Student: The target is a bacterial tetratricopeptide repeat protein: MKKTFLSIFTIIFLFSSYITAQSVEQLIDECDKFYSQFNNEKALEALLKAEKLSPDNWEVVWRLSRTYVDTGDKMPTSTSAQEDAQMATYQKALEYAEKAIKLEPNKTVSYLRRAIANGKIALFKGVFTVAGVVNSVRADVEKAIQLNNGDDFAMGVAHYVLGRTHAKTSEKWKPARSILGLGWADNEIAIKEFKKAIEIFPNYVMFYVDYANSLIREDEYKTAREMLNKALTIENAHQDDDKRKAEAKQTLNEIKNK

The starting minibinder is: MRSLTYRVIKRFLERGGSSYDELLSELDDVERELKENVPGSEGERAFVRNLKERVRKEKAKNGPKITPEFVDALRLLLYVVFENGFSKNIF

The two are predicted to dock like this:
């Protein structure tokens, strides 16, 4: 009698748990939904469950890297302790990106995630370390582009990251960046790469904003205004898009008579 | 605390250093000191090697005496690389 009742409750409990259990694929889909809602906490929660079920799933691992970057980007930095916490979050993103490369050394996304994580970490480094990190970011994103096996979003972002690497580094005084081993940086290459990002994935705000900024540096004001106005029409797809649109509005006002 | 490279170049400029060969000798000593006594100095040593190459090109172009224009370039280099947060907004 007692064994029979326990067996029945055990079967019902296991059946209920089995019915409500989520697969790794369902948890990845949840992560992607929360990502689209800019909900890093819920995206991370889903991914940590998925990691428990399948610790070496490459699709989970690279998304963990992305989610730790996005979490770090939203963290406050008003105190030294807060900056240390942000840096620690980006270091975790880097660890997952390196794991993604170990798991899938021939995937675009693996190298793209390492480039992005290192780009965030560079903001905390001294000049000699930062130069090496910038060169590593360039190498990783060039590898991601060479492999060319990401989806349109990943390939668009890869070209954008290469473009931004060229744009931001080429803003530095040329003799200084040359001596630091950063002489390869070229705003004309940045323009080409931003244009390529837009051609591959046209509905992403930051591609147009940074493309316009590089065009302005070349006195291409008409095209820059067109790109900034285009950016303002795109539905938000990234957690920073409101900030980037505000920057676009300010830039449009600054160049209105150029 | 400023790097060894910064301190050596700053002293060279402050004492009125005017010889490309003297500057190259100082930079050789910096590179050796970094290699022997400063762990993790690979980035700074690469910077010193690249700077030496630039100095050699200036010597070949302008002769043995450092030009006033190159003195000004060295001061700007120290400012941009070491004093004005080169790594800020790099991404």
């Amino acid at each position: 009698m007692k064994k029979t009742f326990l067996s029945i409750f055990t079967i019902i409990f296991l059946f209920s748990s089995y019915i409500t259990a989520q697969s790794v694929e369902q948890l990845i889909d949840e992560c992607d939904k929360f990502y689209s809602q800019f909900n890093n906490e819920k995206a991370l929660e889903a991914l940590l469950k998925a990691e428990k079920l399948s610790p070496d799933n490459w699709e989970v691992v690279w998304r963990l890297s992305r989610t730790y970057v996005d979490t770090g980007d939203k963290m406050p930095t008003s105190t030294s302790a807060q900056e240390d916490a942000q840096m620690a979050t980006y270091q975790k993103a880097l660890e997952y990106a390196e794991k993604a490369i170990k798991l899938e050394p021939n995937k675009t996304v693996s190298y793209l995630r390492r480039a992005i994580a290192n780009g965030k970490i560079a903001l905390f480094k001294g000049v000699f370390t930062v130069a090496g990190v910038v060169n590593s970011v360039r190498a990783d994103v060039e590898k991601a582009i060479q492999l060319n096996n990401g989806d349109d979003f990943a390939m668009g972002v890869a070209h954008y990251v290469l473009g931004r690497t060229h744009a931001k580094t080429s803003e530095k005084w040329k003799p200084a960046r040359s001596i630091l081993g950063l002489g390869w940086a070229d705003n004309e290459i940045a323009i080409k790469e931003f244009k390529k990002a837009i051609e591959i994935f046209p509905n992403y705000v930051m591609f147009y904003v940074d493309y316009a900024n590089s065009l302005i540096r070349e006195d291409e004001y008409k095209t820059a205004r067109e790109m900034l106005n285009k950016a303002l029409t795109i539905e938000n797809a990234h957690q920073d898009d409101d900030k980037r649109k505000a920057e676009a509005k300010q830039t449009l006002n600054e160049i209105k008579n150029k | 605390m400023r790097s060894l490279t910064y301190r050596v170049i700053k002293r060279f400029l402050e004492r009125g250093g005017s010889s490309y060969d003297e500057l190259l000798s100082e930079l050789d000593d910096v590179e050796r000191e970094l290699k022997e006594n400063v762990p993790g100095s690979e980035g700074e040593r690469a910077f010193v090697r690249n700077l030496k190459e630039r100095v050699r090109k200036e010597k070949a172009k302008n002769g043995p005496k450092i030009t006033p224009e190159f003195v000004d370039a060295l001061r700007l280099l120290l400012y941009v690389v070491f004093e004005n947060g080169f790594s800020k907004n790099i991404f």

All structures and outcomes here are computed predictions, with no lab measurement behind them.

Does the binder mutation F47Y damage binding?

Tutor: It does; predicted binding suffers badly. F47, on the binder's helix 3, rests against the target's F128, I179 and L180, whereas the variant has no reliable pose. Those greasy neighbours may accommodate an added hydroxyl poorly.

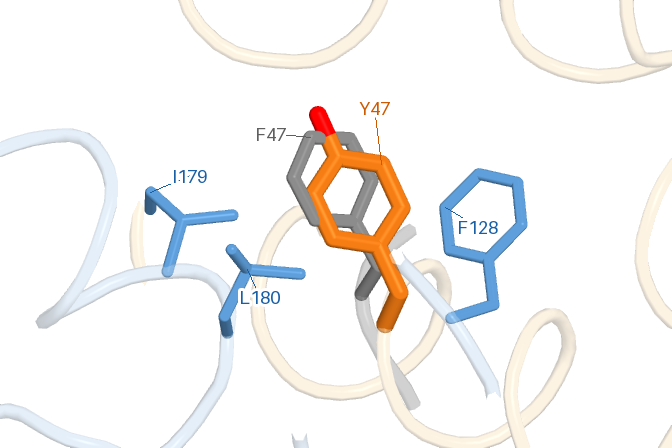
F47Y beside the target's F128, I179 and L180, with the old side chain gray, the new one orange and target residues blue. These views use one predicted model apiece and draw its polar contacts as dashes; only those that persist from model to model count as bonds in the text.

Student: Does F86L bind less well than the current lead, our starting design?

Tutor: Yes, far less well in the prediction. The binder's loop residue F86 touches the target's V127, K172, R177, L180 and L182, and its backbone hydrogen-bonds to K172. Leucine retains only the packing against K172, so this site seems to need the broad ring.

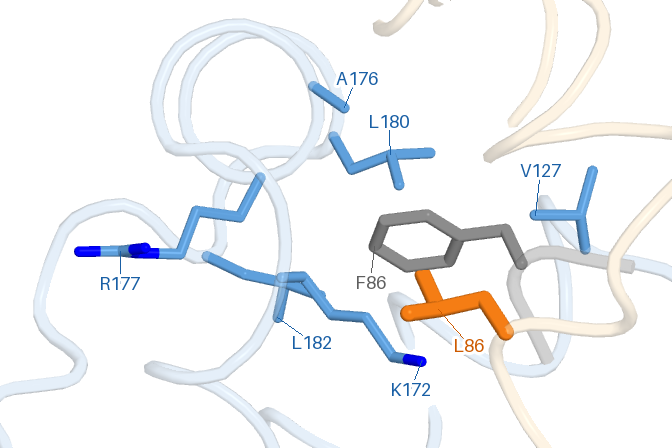
F86L with the target's V127, K172, A176, R177, L180 and L182.

Student: How does A60K rank against the current lead?

Tutor: Their predicted binding looks equivalent, so the lead stays. Neither alanine nor lysine at this helix 3 position makes lasting contact with the target.

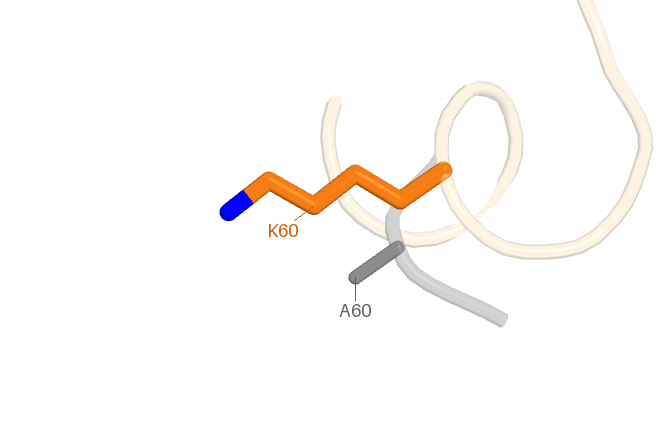
A60K, with no target residue near enough to draw.

Student: Should I expect V81P to leave binding intact, or change it?

Tutor: Expect a large change for the worse. V81, on the binder's helix 4, lies against the target's V127, and with proline the complex cannot be modelled confidently. Proline may both lose that fit and distort the helix.

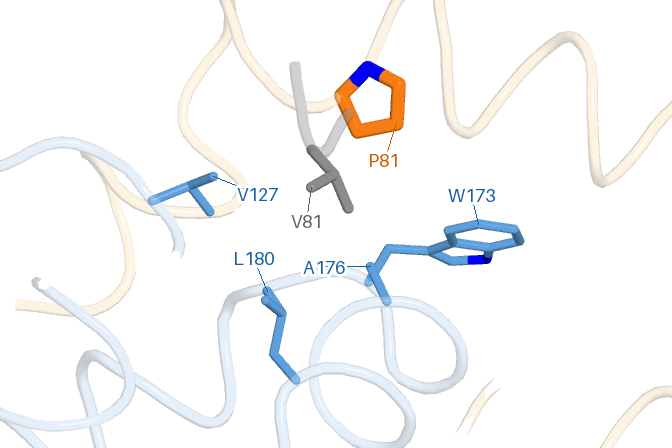
V81P laid onto the earlier pose, near the target's V127, W173, A176 and L180.

Student: Does A73L+L77W strengthen or weaken the complex?

Tutor: It is predicted to weaken it greatly. On helix 4, A73 only grazes the target's W173, while L77 meets W173, A176 and I179. The new leucine packs against W173, and the tryptophan keeps L77's partners while adding packing and a backbone hydrogen bond with the target's P175. These added contacts don't explain the loss, and neither mutation can be blamed alone.

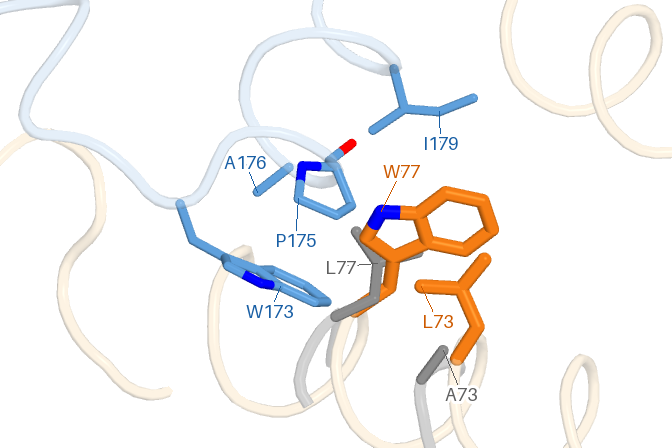
A73L+L77W with the target's W173, P175, A176 and I179.

Student: Is E44D+F82L harmful to binding?

Tutor: Yes, severely, by the prediction. E44 on helix 3 and F82 on helix 4 both lean on the target's F128, and the variant finds no dependable pose. Smaller side chains may leave that ring uncovered, though either mutation could be responsible.

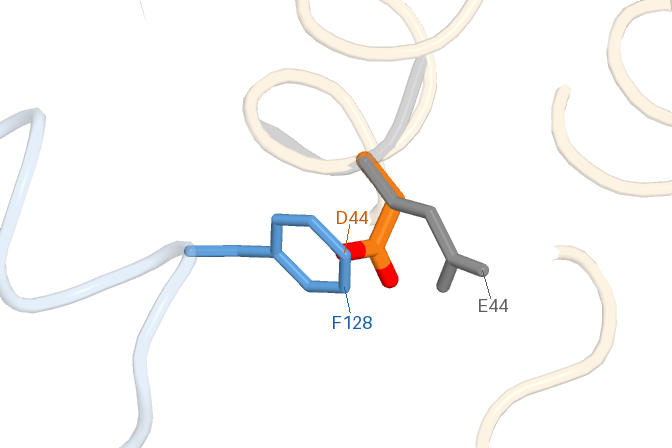
E44D laid onto the earlier pose, beside the target's F128.

Student: Does N50A bind less well than the current lead?

Tutor: Yes, it is predicted to bind less well. N50, on helix 3, touches the target's I179 and hydrogen-bonds to its backbone. Alanine still touches it but cannot make that bond, and the binder's neighbouring L51 loses I179 too. The amide probably helps hold this helix in place.

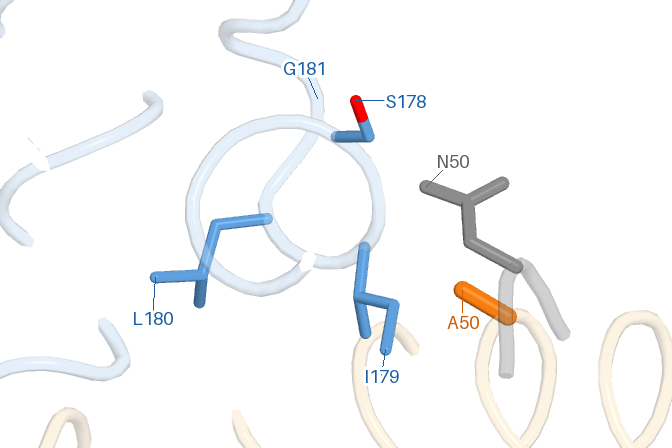
N50A with the target's S178, I179, L180 and G181.

Student: Which binds more strongly, N62H+L76N or the current lead?

Tutor: The variant appears stronger in the prediction and becomes the current lead. Position 62, on helix 3, has no stable target contact before or after. On helix 4, N76 lies against the target's W173 just as leucine does. The contacts don't account for the gain, and the credit cannot be divided.

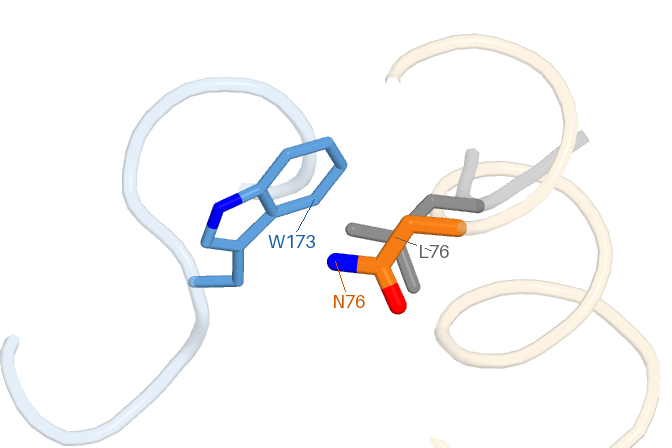
L76N beside the target's W173.

Student: Should I expect R54Y to change binding?

Tutor: Yes, expect a change for the better, and we carry it forward. R54, on helix 3, merely brushes the target's P175. Tyrosine settles against the target's I179, and the binder's V80 gains contact with the target's A176. A ring plausibly covers this nonpolar patch better than a flexible, charged chain.

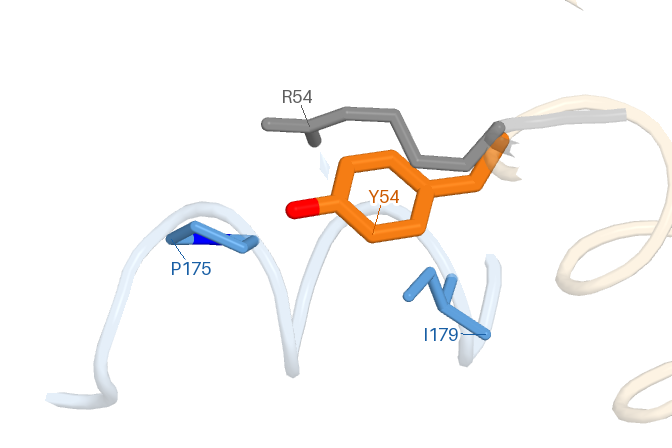
R54Y with the target's P175 and I179.

Student: Does A73I+N89W strengthen or weaken the complex?

Tutor: It weakens the modelled complex, so the lead stays. Isoleucine at 73 makes fuller contact with the target's W173. In the binder's loop, N89 scarcely reaches the target's L123 and K168, whereas tryptophan presses on T169, K172 and L182. Meanwhile the binder's F86 loses L182 and its hydrogen bond to K172. Tryptophan may be crowding it, but the mutations aren't separated here.

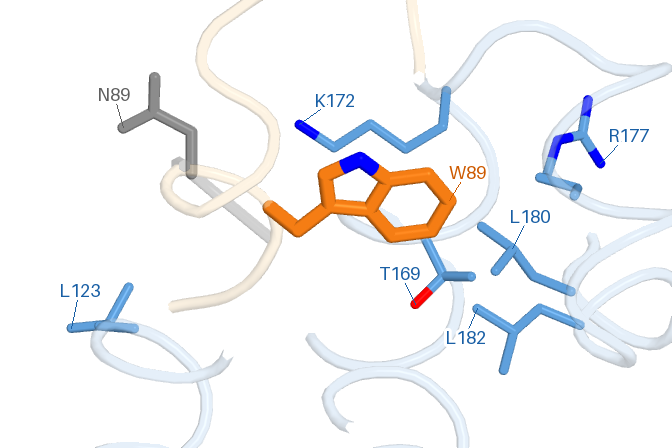
N89W with the target's L123, T169, K172, R177, L180 and L182.

Student: Does V81R damage binding?

Tutor: It does, heavily, in the prediction. Valine's contact with the target's V127 gives way to a complex with no trustworthy pose. Together with the proline result, this suggests a snug site for a small, nonpolar side chain compatible with the helix.

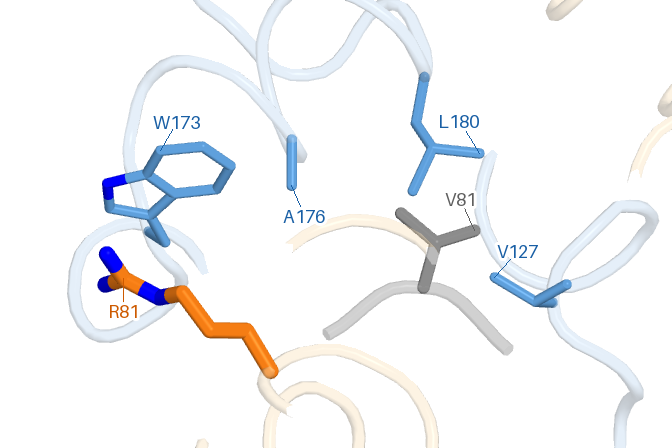
V81R laid onto the earlier pose, near the target's V127, W173, A176 and L180.

Student: Made on the current lead, does F47Y bind less well than that lead?

Tutor: Yes, predicted binding is again far poorer. This time there is a pose, with tyrosine touching the target's F128, I179 and L180 just as phenylalanine does. Those contacts don't explain the drop, but a hydroxyl in nonpolar surroundings would fit both results.

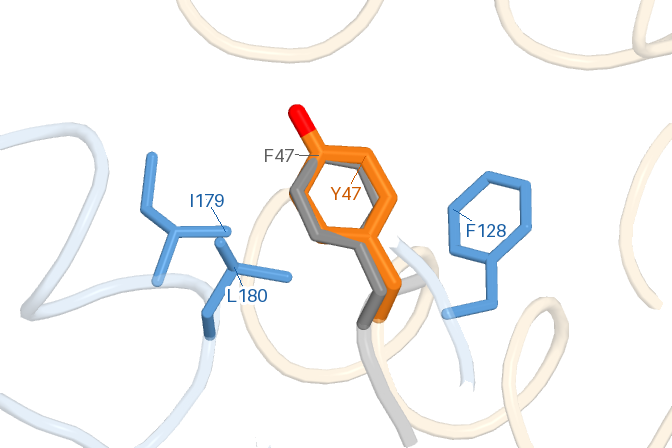
F47Y in the later design, with the target's F128, I179 and L180.

Student: How does Y54V+I90S rank against the current lead?

Tutor: The lead is predicted to bind much more strongly. Valine at 54 still touches the target's I179. In the loop, I90 contacts the target's A122 and K172; serine keeps K172 and hydrogen-bonds to it, but gives up A122. The binder's K88 also loses its backbone bond to K172, and its F91 shifts contacts. Reduced nonpolar bulk at either position could be the cause.

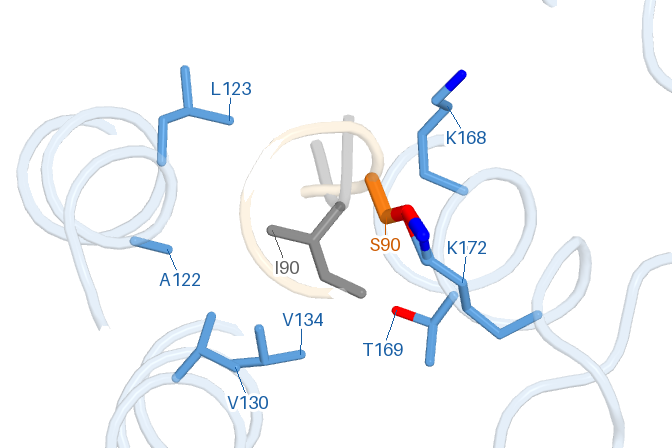
I90S with the target's A122, L123, V130, V134, K168, T169 and K172.

Student: Should I expect N89M to leave binding intact?

Tutor: No, expect it to worsen. Unlike the lightly touching asparagine, M89 makes a backbone hydrogen bond to the target's K172. However, the binder's K88 and I90 lose their hold on K172, and its F91 trades the target's V137 for L123. As in the tryptophan variant, a larger, greasier residue seems to rearrange the loop unfavorably.

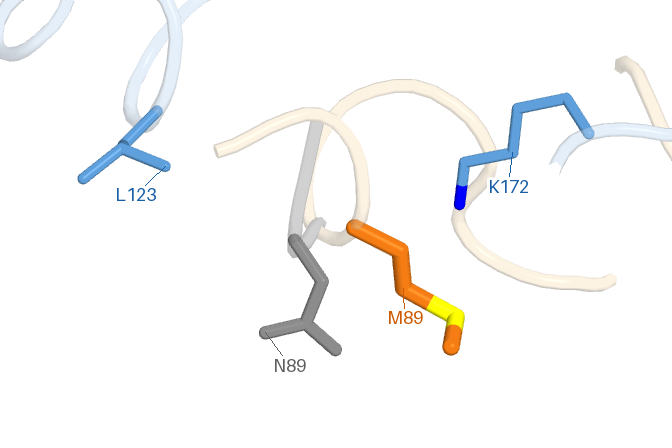
N89M with the target's L123 and K172.

Student: Does A73F strengthen or weaken the complex?

Tutor: It strengthens the predicted complex and becomes the current lead. Where alanine hardly reaches the target's W173, phenylalanine spans W173, P175 and I179, probably covering more nonpolar surface. Leucine and isoleucine here reach only W173, but they come paired with other mutations, so their own effects are unknown.

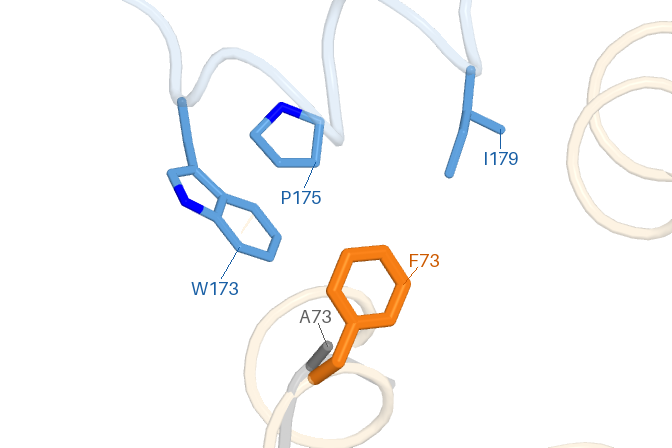
A73F with the target's W173, P175 and I179.

Student: Does N89D damage binding?

Tutor: It doesn't; predicted binding is stable, and the lead stays. Aspartate, like asparagine, only skims the target's K168. Being polar and similar in size, it presumably disturbs the loop little, and its charge brings no evident benefit.

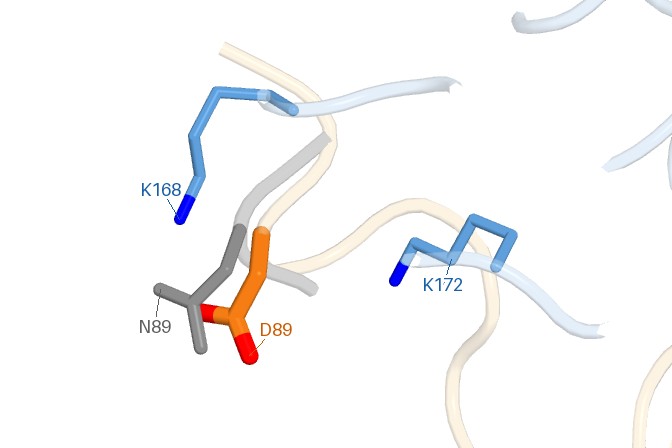
N89D with the target's K168 and K172.

Student: Does S3A bind less well than the current lead?

Tutor: No, about as well in the prediction, so it isn't adopted. Both serine and alanine, in a loop at the start of the binder, make only glancing contact with the target's F128, so the hydroxyl seems dispensable.

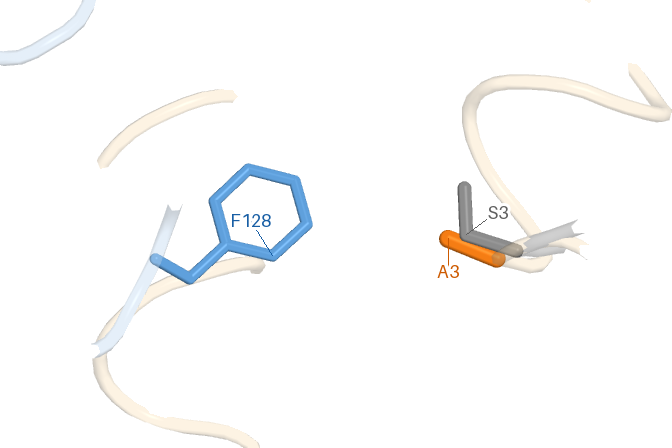
S3A beside the target's F128.

Student: Which design is best overall?

Tutor: The one carrying R54Y+N62H+A73F+L76N. It has a confidently modelled interface and is predicted to bind far better than the starting design. Its sequence is: MRSLTYRVIKRFLERGGSSYDELLSELDDVERELKENVPGSEGERAFVRNLKEYVRKEKAKHGPKITPEFVDFLRNLLYVVFENGFSKNIF

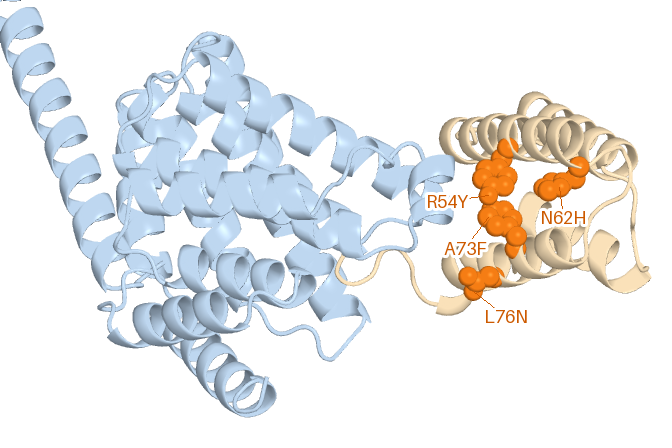
The final complex, with the target pale blue, the binder pale orange and side chains that differ from the start as orange spheres.

Student: What does this target want from a binder?

Tutor: The predictions favor nonpolar coverage of the target's V127, F128 and the stretch from W173 to L182, with aromatic rings in particular places. On the binder, that means phenylalanine at 47 against F128, I179 and L180, at 86 against V127, K172 and their neighbours, and at 73 across W173, P175 and I179, plus tyrosine at 54 against I179. They also favor a compact valine at 81, asparagine at 50 to bond with I179's backbone, and a small polar residue at 89, which seems to preserve the loop's backbone bonds to the target's K172.

The binder's E44, L77, F82 and I90 look worth keeping, though they change only in pairs, and N62H+L76N likewise helps as a pair. Its L51, V80, S87 and F91 also line the interface but are never mutated, with F91 reaching the target's G119, A122, V134, V137 and T165. Binder positions 3 and 60 appear tolerant.

The predictions argue against a hydroxyl on the ring at 47, proline or arginine at 81, shrinking 50 or 86, and greasy bulk at 89. Extra contacts are no guarantee of better predicted binding, especially when they displace those already holding the loop.